User: The target is a four-helix bundle protein from the Terrabacteria group, possibly a single domain of it. The site is a helical surface with adjoining loops, mixing aromatic, polar and charged side chains.

Target sequence: MEYKSSEGLLVSKRSEALLNRIYPALVNFPKAEKFALCTEIKQNFYHLIKFIEMANSVKSKRRTYAQEADGHLQTVKVLIRLSKNRKYIGTGFYREIDAELTHINKLLSGFIRSAGK

Starting minibinder, 80 residues: DEDEDEDEDDEESRVRLVRMIFREFVEFMRDALEEIEKILEEAEKSGDTEKAREEIEQIAKAMEKSAKRFLKSLKLLLED

Computed backbone of the complex, before any changes:
Amino acid sequence: MEYKSSEGLLVSKRSEALLNRIYPALVNFPKAEKFALCTEIKQNFYHLIKFIEMANSVKSKRRTYAQEADGHLQTVKVLIRLSKNRKYIGTGFYREIDAELTHINKLLSGFIRSAGK
Amino acid sequence: DEDEDEDEDDEESRVRLVRMIFREFVEFMRDALEEIEKILEEAEKSGDTEKAREEIEQIAKAMEKSAKRFLKSLKLLLED
Repeated sequence: MEYKSSEGLLVSKRSEALLNRIYPALVNFPKAEKFALCTEIKQNFYHLIKFIEMANSVKSKRRTYAQEADGHLQTVKVLIRLSKNRKYIGTGFYREIDAELTHINKLLSGFIRSAGK
Repeated sequence: DEDEDEDEDDEESRVRLVRMIFREFVEFMRDALEEIEKILEEAEKSGDTEKAREEIEQIAKAMEKSAKRFLKSLKLLLED
């Protein structure tokens, strides 16, 4: 099977759980954001999760895929902060999501450092 | 390289993940095109073409970003 790294599995599971927390909040964004901020958050998050899955499945390119996932993670962090700044999400919710994104970021960085060495 | 033997499913996993990304891309594009059609229908009935143009431009930019994201992912997955 494809699960060869416990770090990669943990990052994947936490990212999926976080997306499930964010999805309901996106419903409350203004309709004008459906194909703007909401789309950008969803698609970057989806690609984050998929590149982590690829990194777990393809050892020969693990570092490359995990680095691509990191690019998507950084974009998600910016978009979530923008959502808070535009008051689409409350400060309390933002703090919870940002803390989890930071935790995922630390795990992904460790995964990248261990990959390809 | 023992891990490469255990990972002999790498090509199948890669294809499966490419199909998943492609499916999500197709679903997004379908939703975007349906919304554009709805906006055009409403504009024909109301005559409000300024709002329609603005909304369609936003969707078109989102479609372009989605396509670029998909193509970049596809290239990375097909490279050895």

How does this binder sit on the target?

Expert: Its first helix runs past target V58, M54, Y46 and F35, and its second returns from target F35 past Q43, H47, F51 and E68. All structures and binding outcomes here are computed, and none is measured.

User: What does L17F do in the binder's first helix?

Expert: L17F greatly increases predicted affinity and is carried forward. Phenylalanine rests against target E53 and M54, as leucine does. Binder R14 also gains contact with target Y65, and the backbone of binder M20 forms a hydrogen bond to target Y46. The broader ring may fill this patch better and settle the helix.

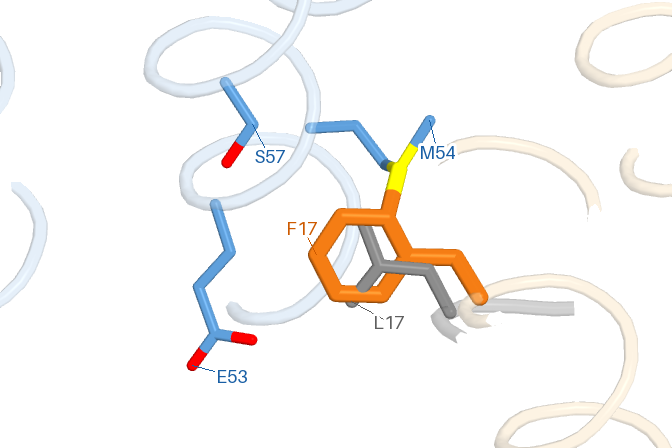
L17F beside target E53, M54 and S57, with the old side chain gray, the new one orange and target residues blue. Each close-up shows one of several predicted models, with close polar atoms joined by dashes; a bond that most other predictions lack is treated as absent in the text.

User: What about M20L, a turn further along?

Expert: M20L is predicted to be tolerated, with no real gain, so methionine stays. Either residue bonds to target Y46 through its backbone, which may explain why the swap matters little. A new hydrogen bond from the backbone of binder D80 to target K61 brings no evident benefit.

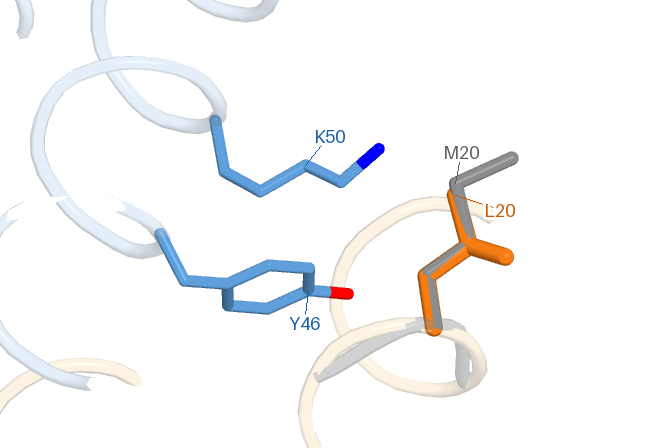
M20L with target Y46 and K50.

User: How does F28Q fare in the same helix?

Expert: F28Q is predicted to be severely damaging and is dropped. Phenylalanine lies against target F35 and T39, whereas glutamine meets target Q43. Binder S66 and R69 lose their hydrogen bonds to that residue, while binder E24 gains one and binder D31 reaches target F35. The rearranged contacts apparently cannot replace the aromatic packing and the original polar network.

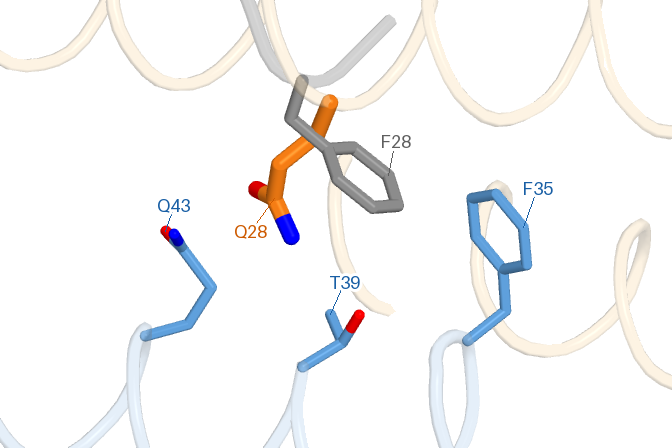
F28Q with target F35, T39 and Q43.

User: And A32M, one turn beyond that?

Expert: With A32M the design is far less likely to bind, by the model, so alanine remains. Its methyl group sits against target F35, while the methionine variant cannot be placed reliably on the target. A plausible inference is that this spot has no room for a long side chain.

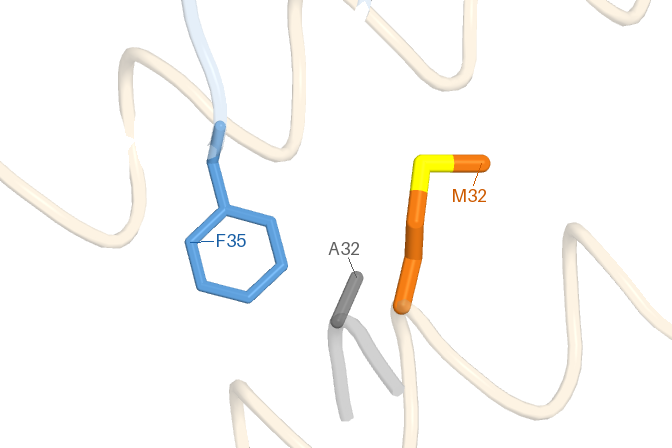
A32M with target F35.

User: What happens with E79Q in the binder's tail?

Expert: E79Q leaves predicted affinity about the same and is not kept. The backbone hydrogen bond to target K61 gives way to a glancing contact, and binder R14 leaves target Y65. Meanwhile, binder M20 and I21 meet target K50, and I21 also reaches target H47. These gains and losses may cancel.

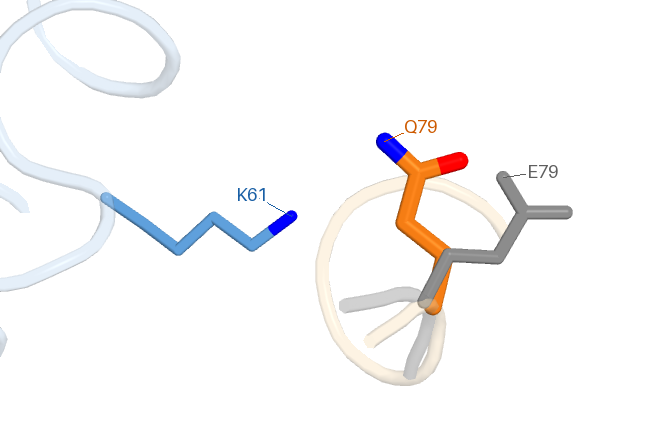
E79Q with target K61.

User: What does K72R do in the second helix?

Expert: The K72R variant is predicted to bind more tightly and becomes the best design so far. Arginine keeps lysine's salt bridge to target E68 and also lies against that residue, although binder R14 loses contact with target Y65. The broad, flat guanidinium group probably adds useful surface while preserving the charge pairing.

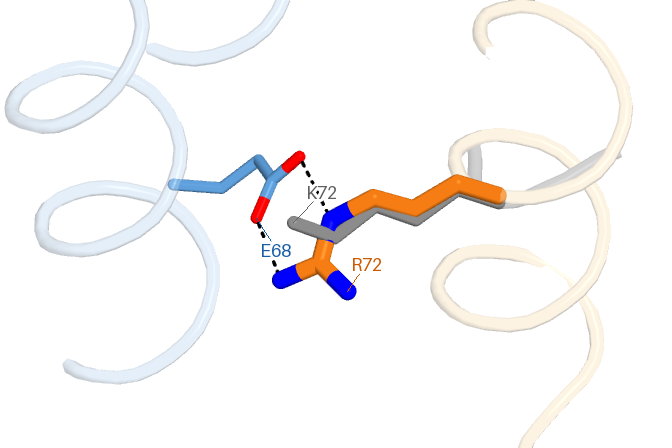
K72R with target E68.

User: How about D10E/F17Y/I21R/R72Y together?

Expert: D10E/F17Y/I21R/R72Y makes the design much less likely to bind, by the model, and is discarded. Beforehand, binder D10 contacts target V58 and S60, binder F17 covers target K50, E53 and M54, binder I21 grazes target Y46 and H47, and binder R72 pairs with target E68. Afterwards, no dependable arrangement emerges. Tyrosine cannot keep the salt bridge, and arginine at 21 may be unwelcome near target K50, but no edit can be singled out.

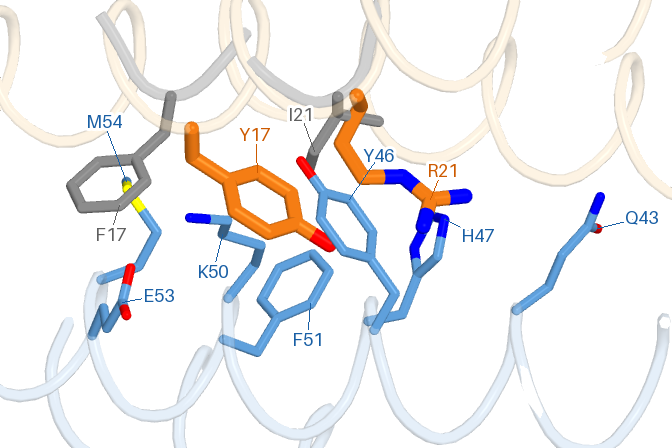
F17Y and I21R, with the variant laid onto the earlier design's pose, near target Y46, H47, K50, E53 and M54.

User: What about Q58W in the second helix?

Expert: Predicted affinity decreases sharply with Q58W, which is set aside. Glutamine only brushes target F35, yet with tryptophan the binder's placement becomes uncertain. Losing so faint a contact hardly explains this, so the bulky ring may instead crowd the target's loop.

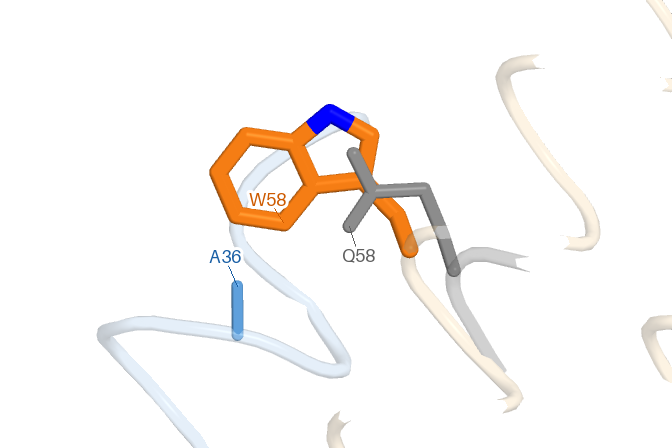
Q58W with target A36.

User: How does E6S/R14W/M20Q/R72N compare?

Expert: The E6S/R14W/M20Q/R72N variant is predicted to bind far more weakly and is rejected. Tryptophan at 14 extends arginine's contact with target M54 to E53 and S57. However, serine at 6 loses target K59, glutamine at 20 loses target K50 and only skims Y46, and asparagine at 72 gives up the salt bridge to target E68. Binder D10 also leaves target V58 and S60, and binder F17 leaves target K50. The losses seem to outweigh the added packing, though their separate costs are unknown.

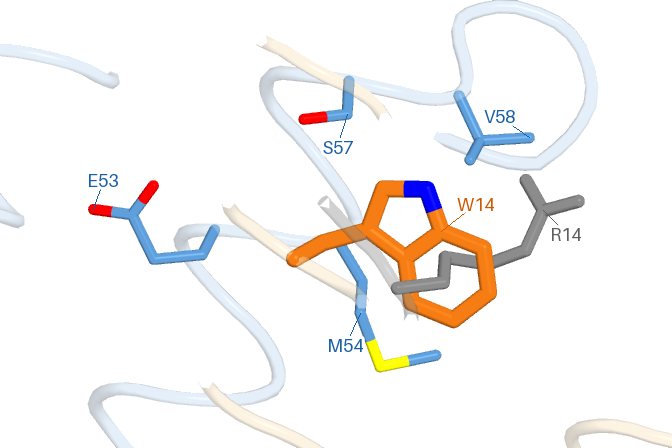
R14W, with the old binder laid onto the new pose, beside target E53, M54, S57 and V58.

User: And K65R in the second helix?

Expert: K65R is predicted to be neutral, so lysine stays. Lysine scarcely reaches target E40, whereas arginine rests against it and forms a salt bridge. The contacts do not explain the lack of gain, though exposed charge pairs often add little because water already solvates both partners.

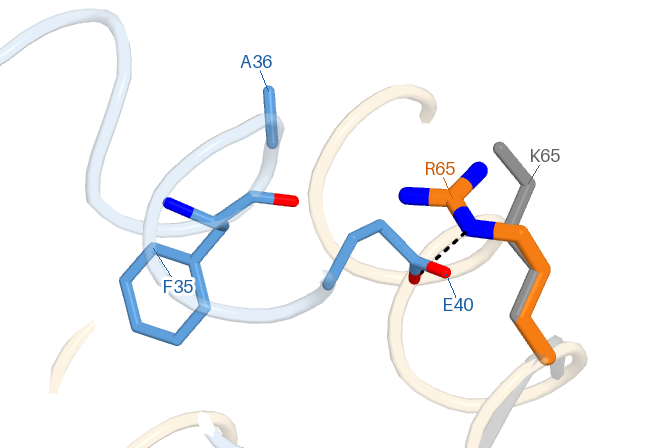
K65R with target F35, A36 and E40.

User: What does L76F do near that helix's end?

Expert: L76F causes a large decrease in predicted affinity and is not adopted. Leucine fits against target F51 and E68, but phenylalanine keeps only F51, and the binder shifts. Binder D10 trades target S60 for K61 and Y65, binder F17 loses target E53, and binder M20 loses its bond to target Y46. The ring may be too large here, displacing even the other helix.

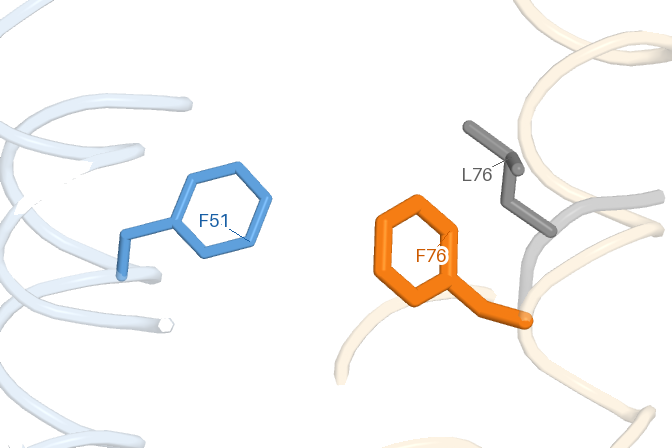
L76F, with the old binder laid onto the new pose, beside target F51.

User: What about D9E, early in the first helix?

Expert: Predicted affinity is essentially unchanged by D9E, and aspartate remains. Neither residue makes lasting contact with the target, and both carry the same charge, so the interface probably sees little difference.

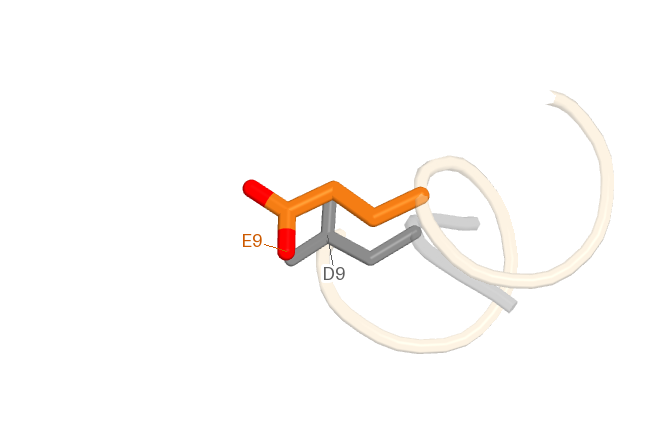
D9E, with no target residue close enough to be drawn.

User: How does F28A turn out?

Expert: F28A is predicted to be highly damaging, so phenylalanine is retained. Alanine loses the packing against target F35 and T39 and merely grazes Q43, while binder F17 loses target E53. Since glutamine also fares badly here, the large nonpolar ring appears to be what matters.

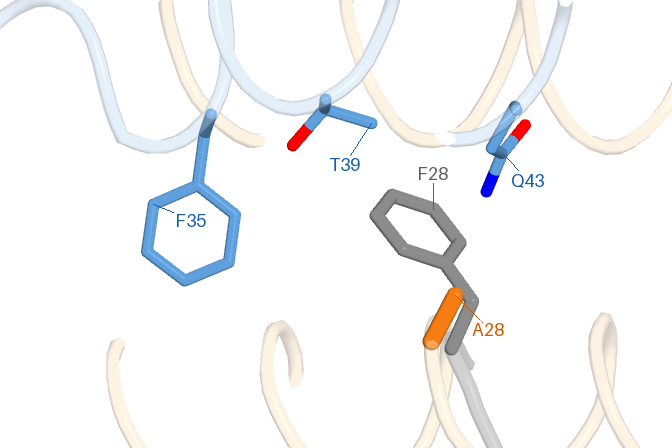
F28A with target F35, T39 and Q43.

User: What happens with D10E/E24Q/Q58V/L77I?

Expert: D10E/E24Q/Q58V/L77I is predicted to be advantageous, and all four edits join the best design so far. Glutamate at 10 keeps aspartate's contact with target V58 and hydrogen bond to S60, and adds bonds to the backbone of target K59 and S60, perhaps through its longer reach. Binder R14 now meets target V58 too. Glutamine at 24 stays against target Y46, and valine at binder position 58 turns a faint contact with target F35 into nonpolar packing. Isoleucine at 77 retains target F51 and M54, while a hydrogen bond from its backbone replaces the packing against target Y65. The credit belongs to the group, since no edit is isolated.

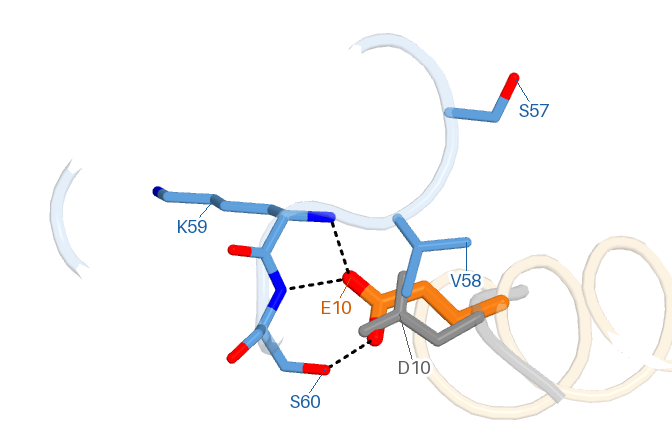
D10E with target S57, V58, K59 and S60.

User: And R14F in the first helix?

Expert: The R14F variant is predicted to bind more weakly, so arginine stays. Arginine leans on target V58, whereas phenylalanine finds no stable partner. The binder moves, bringing its E8, R16 and F17 to target S57, while its E10 loses target V58 and the bonds to the backbone of K59 and S60. Arginine may help keep the helix aligned with this loop.

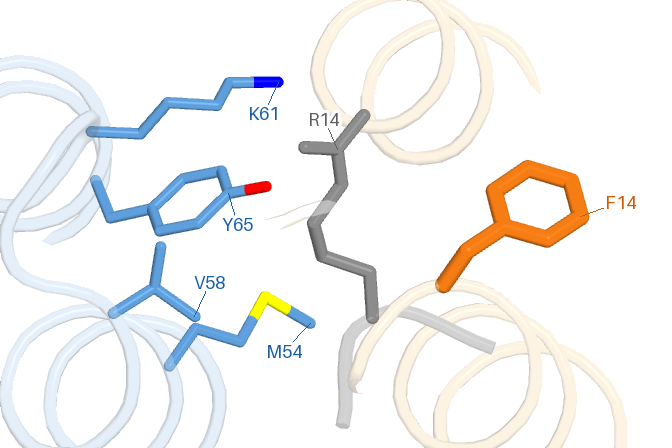
R14F with target M54, V58, K61 and Y65.

User: What does L76I do?

Expert: L76I is predicted to be tolerated without improving the design, so leucine remains. Isoleucine preserves the contacts with target F51 and E68 and the backbone hydrogen bond to target K61. It adds target Y65, and binder I21 meets target K50. Set beside L76F, this suggests that the position suits an aliphatic side chain of leucine's size.

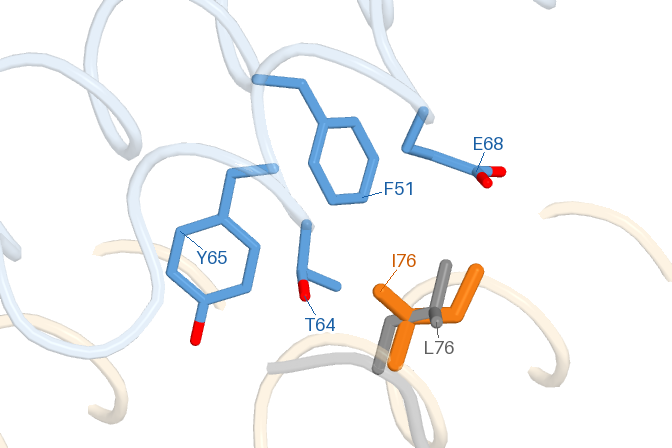
L76I with target F51, T64, Y65 and E68.

User: How about M20E/I59V/A62S/R69W?

Expert: Predicted affinity decreases with M20E/I59V/A62S/R69W, and none of it is kept. Tryptophan at 69 retains target H72 but loses arginine's salt bridge to E40, hydrogen bond to Q43 and packing against Q43 and H47. Binder K65 pairs with target E40 instead. Glutamate at 20 keeps the backbone bond to target Y46 and pairs with K50, but lies near the target's like-charged E53. Valine at 59 and serine at 62 stay against target F35, with serine adding a bond to its backbone. Losing the arginine network is a plausible cause, but the other edits may contribute.

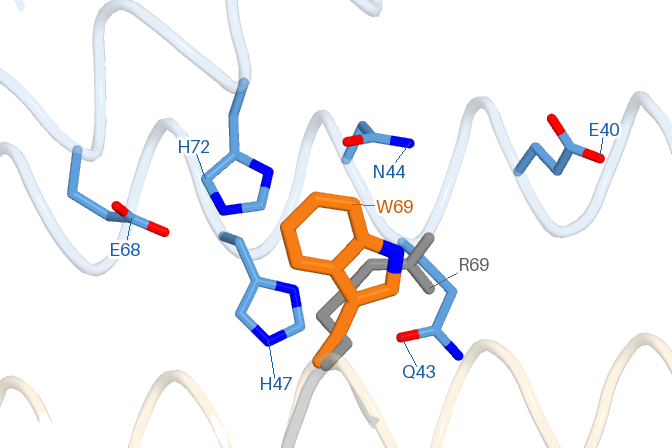
R69W with target E40, Q43, H47 and H72.

User: And E6D, near the binder's start?

Expert: E6D makes no appreciable difference to predicted affinity and is left out. In this design neither residue holds a steady contact with the target, so shortening the acidic side chain probably matters little.

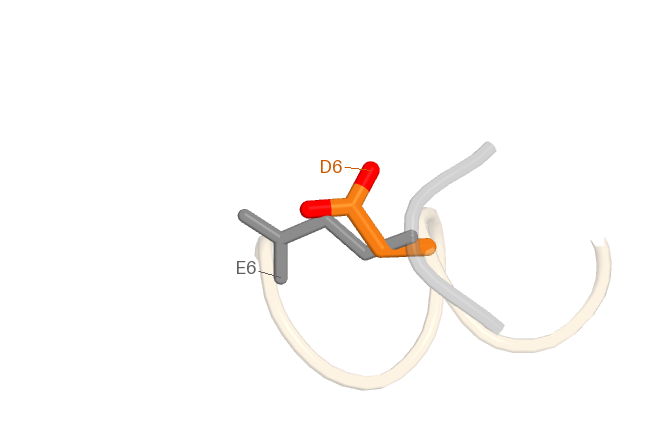
E6D, with no target residue near enough to be shown.

User: Which design is best overall, and what does this target want from a binder?

Expert: The best design carries D10E/L17F/E24Q/Q58V/K72R/L77I. It is predicted to bind far more tightly than the start, with a confidently modelled interface.

Final sequence: DEDEDEDEDEEESRVRFVRMIFRQFVEFMRDALEEIEKILEEAEKSGDTEKAREEIEVIAKAMEKSAKRFLRSLKLILED

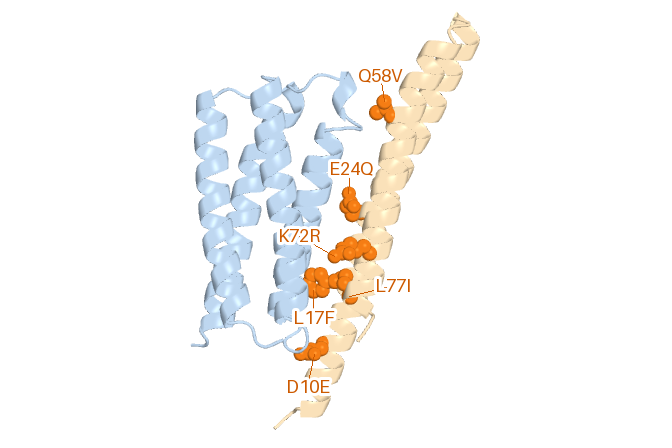
The whole final complex, with the target pale blue, the binder pale orange and side chains that differ from the start as orange spheres.

The predictions favor phenylalanine at binder position 17, against target K50, E53 and M54, and at 28, against target F35 and T39. Around target F35, they favor small or medium nonpolar residues, as in binder A32, V58, I59 and A62. Near target F51, leucine or isoleucine suits binder positions 76 and 77.

Among polar contacts, they favor arginine at binder position 72, opposite target E68, and at 14, beside target V58. The best design also has binder E10 bonding to the target loop at K59 and S60, and binder S66, R69 and S73 engaging the patch of target E40, Q43 and H47. Support for these is less direct, since positions 10 and 69 change only in combined edits, and 66 and 73 never change.

The predictions argue against removing the ring at binder position 28, replacing arginine with phenylalanine at 14, or adding bulk such as methionine at 32, tryptophan at 58 or phenylalanine at 76. Conservative swaps away from the interface bring little, and an extra contact alone does not guarantee higher predicted affinity.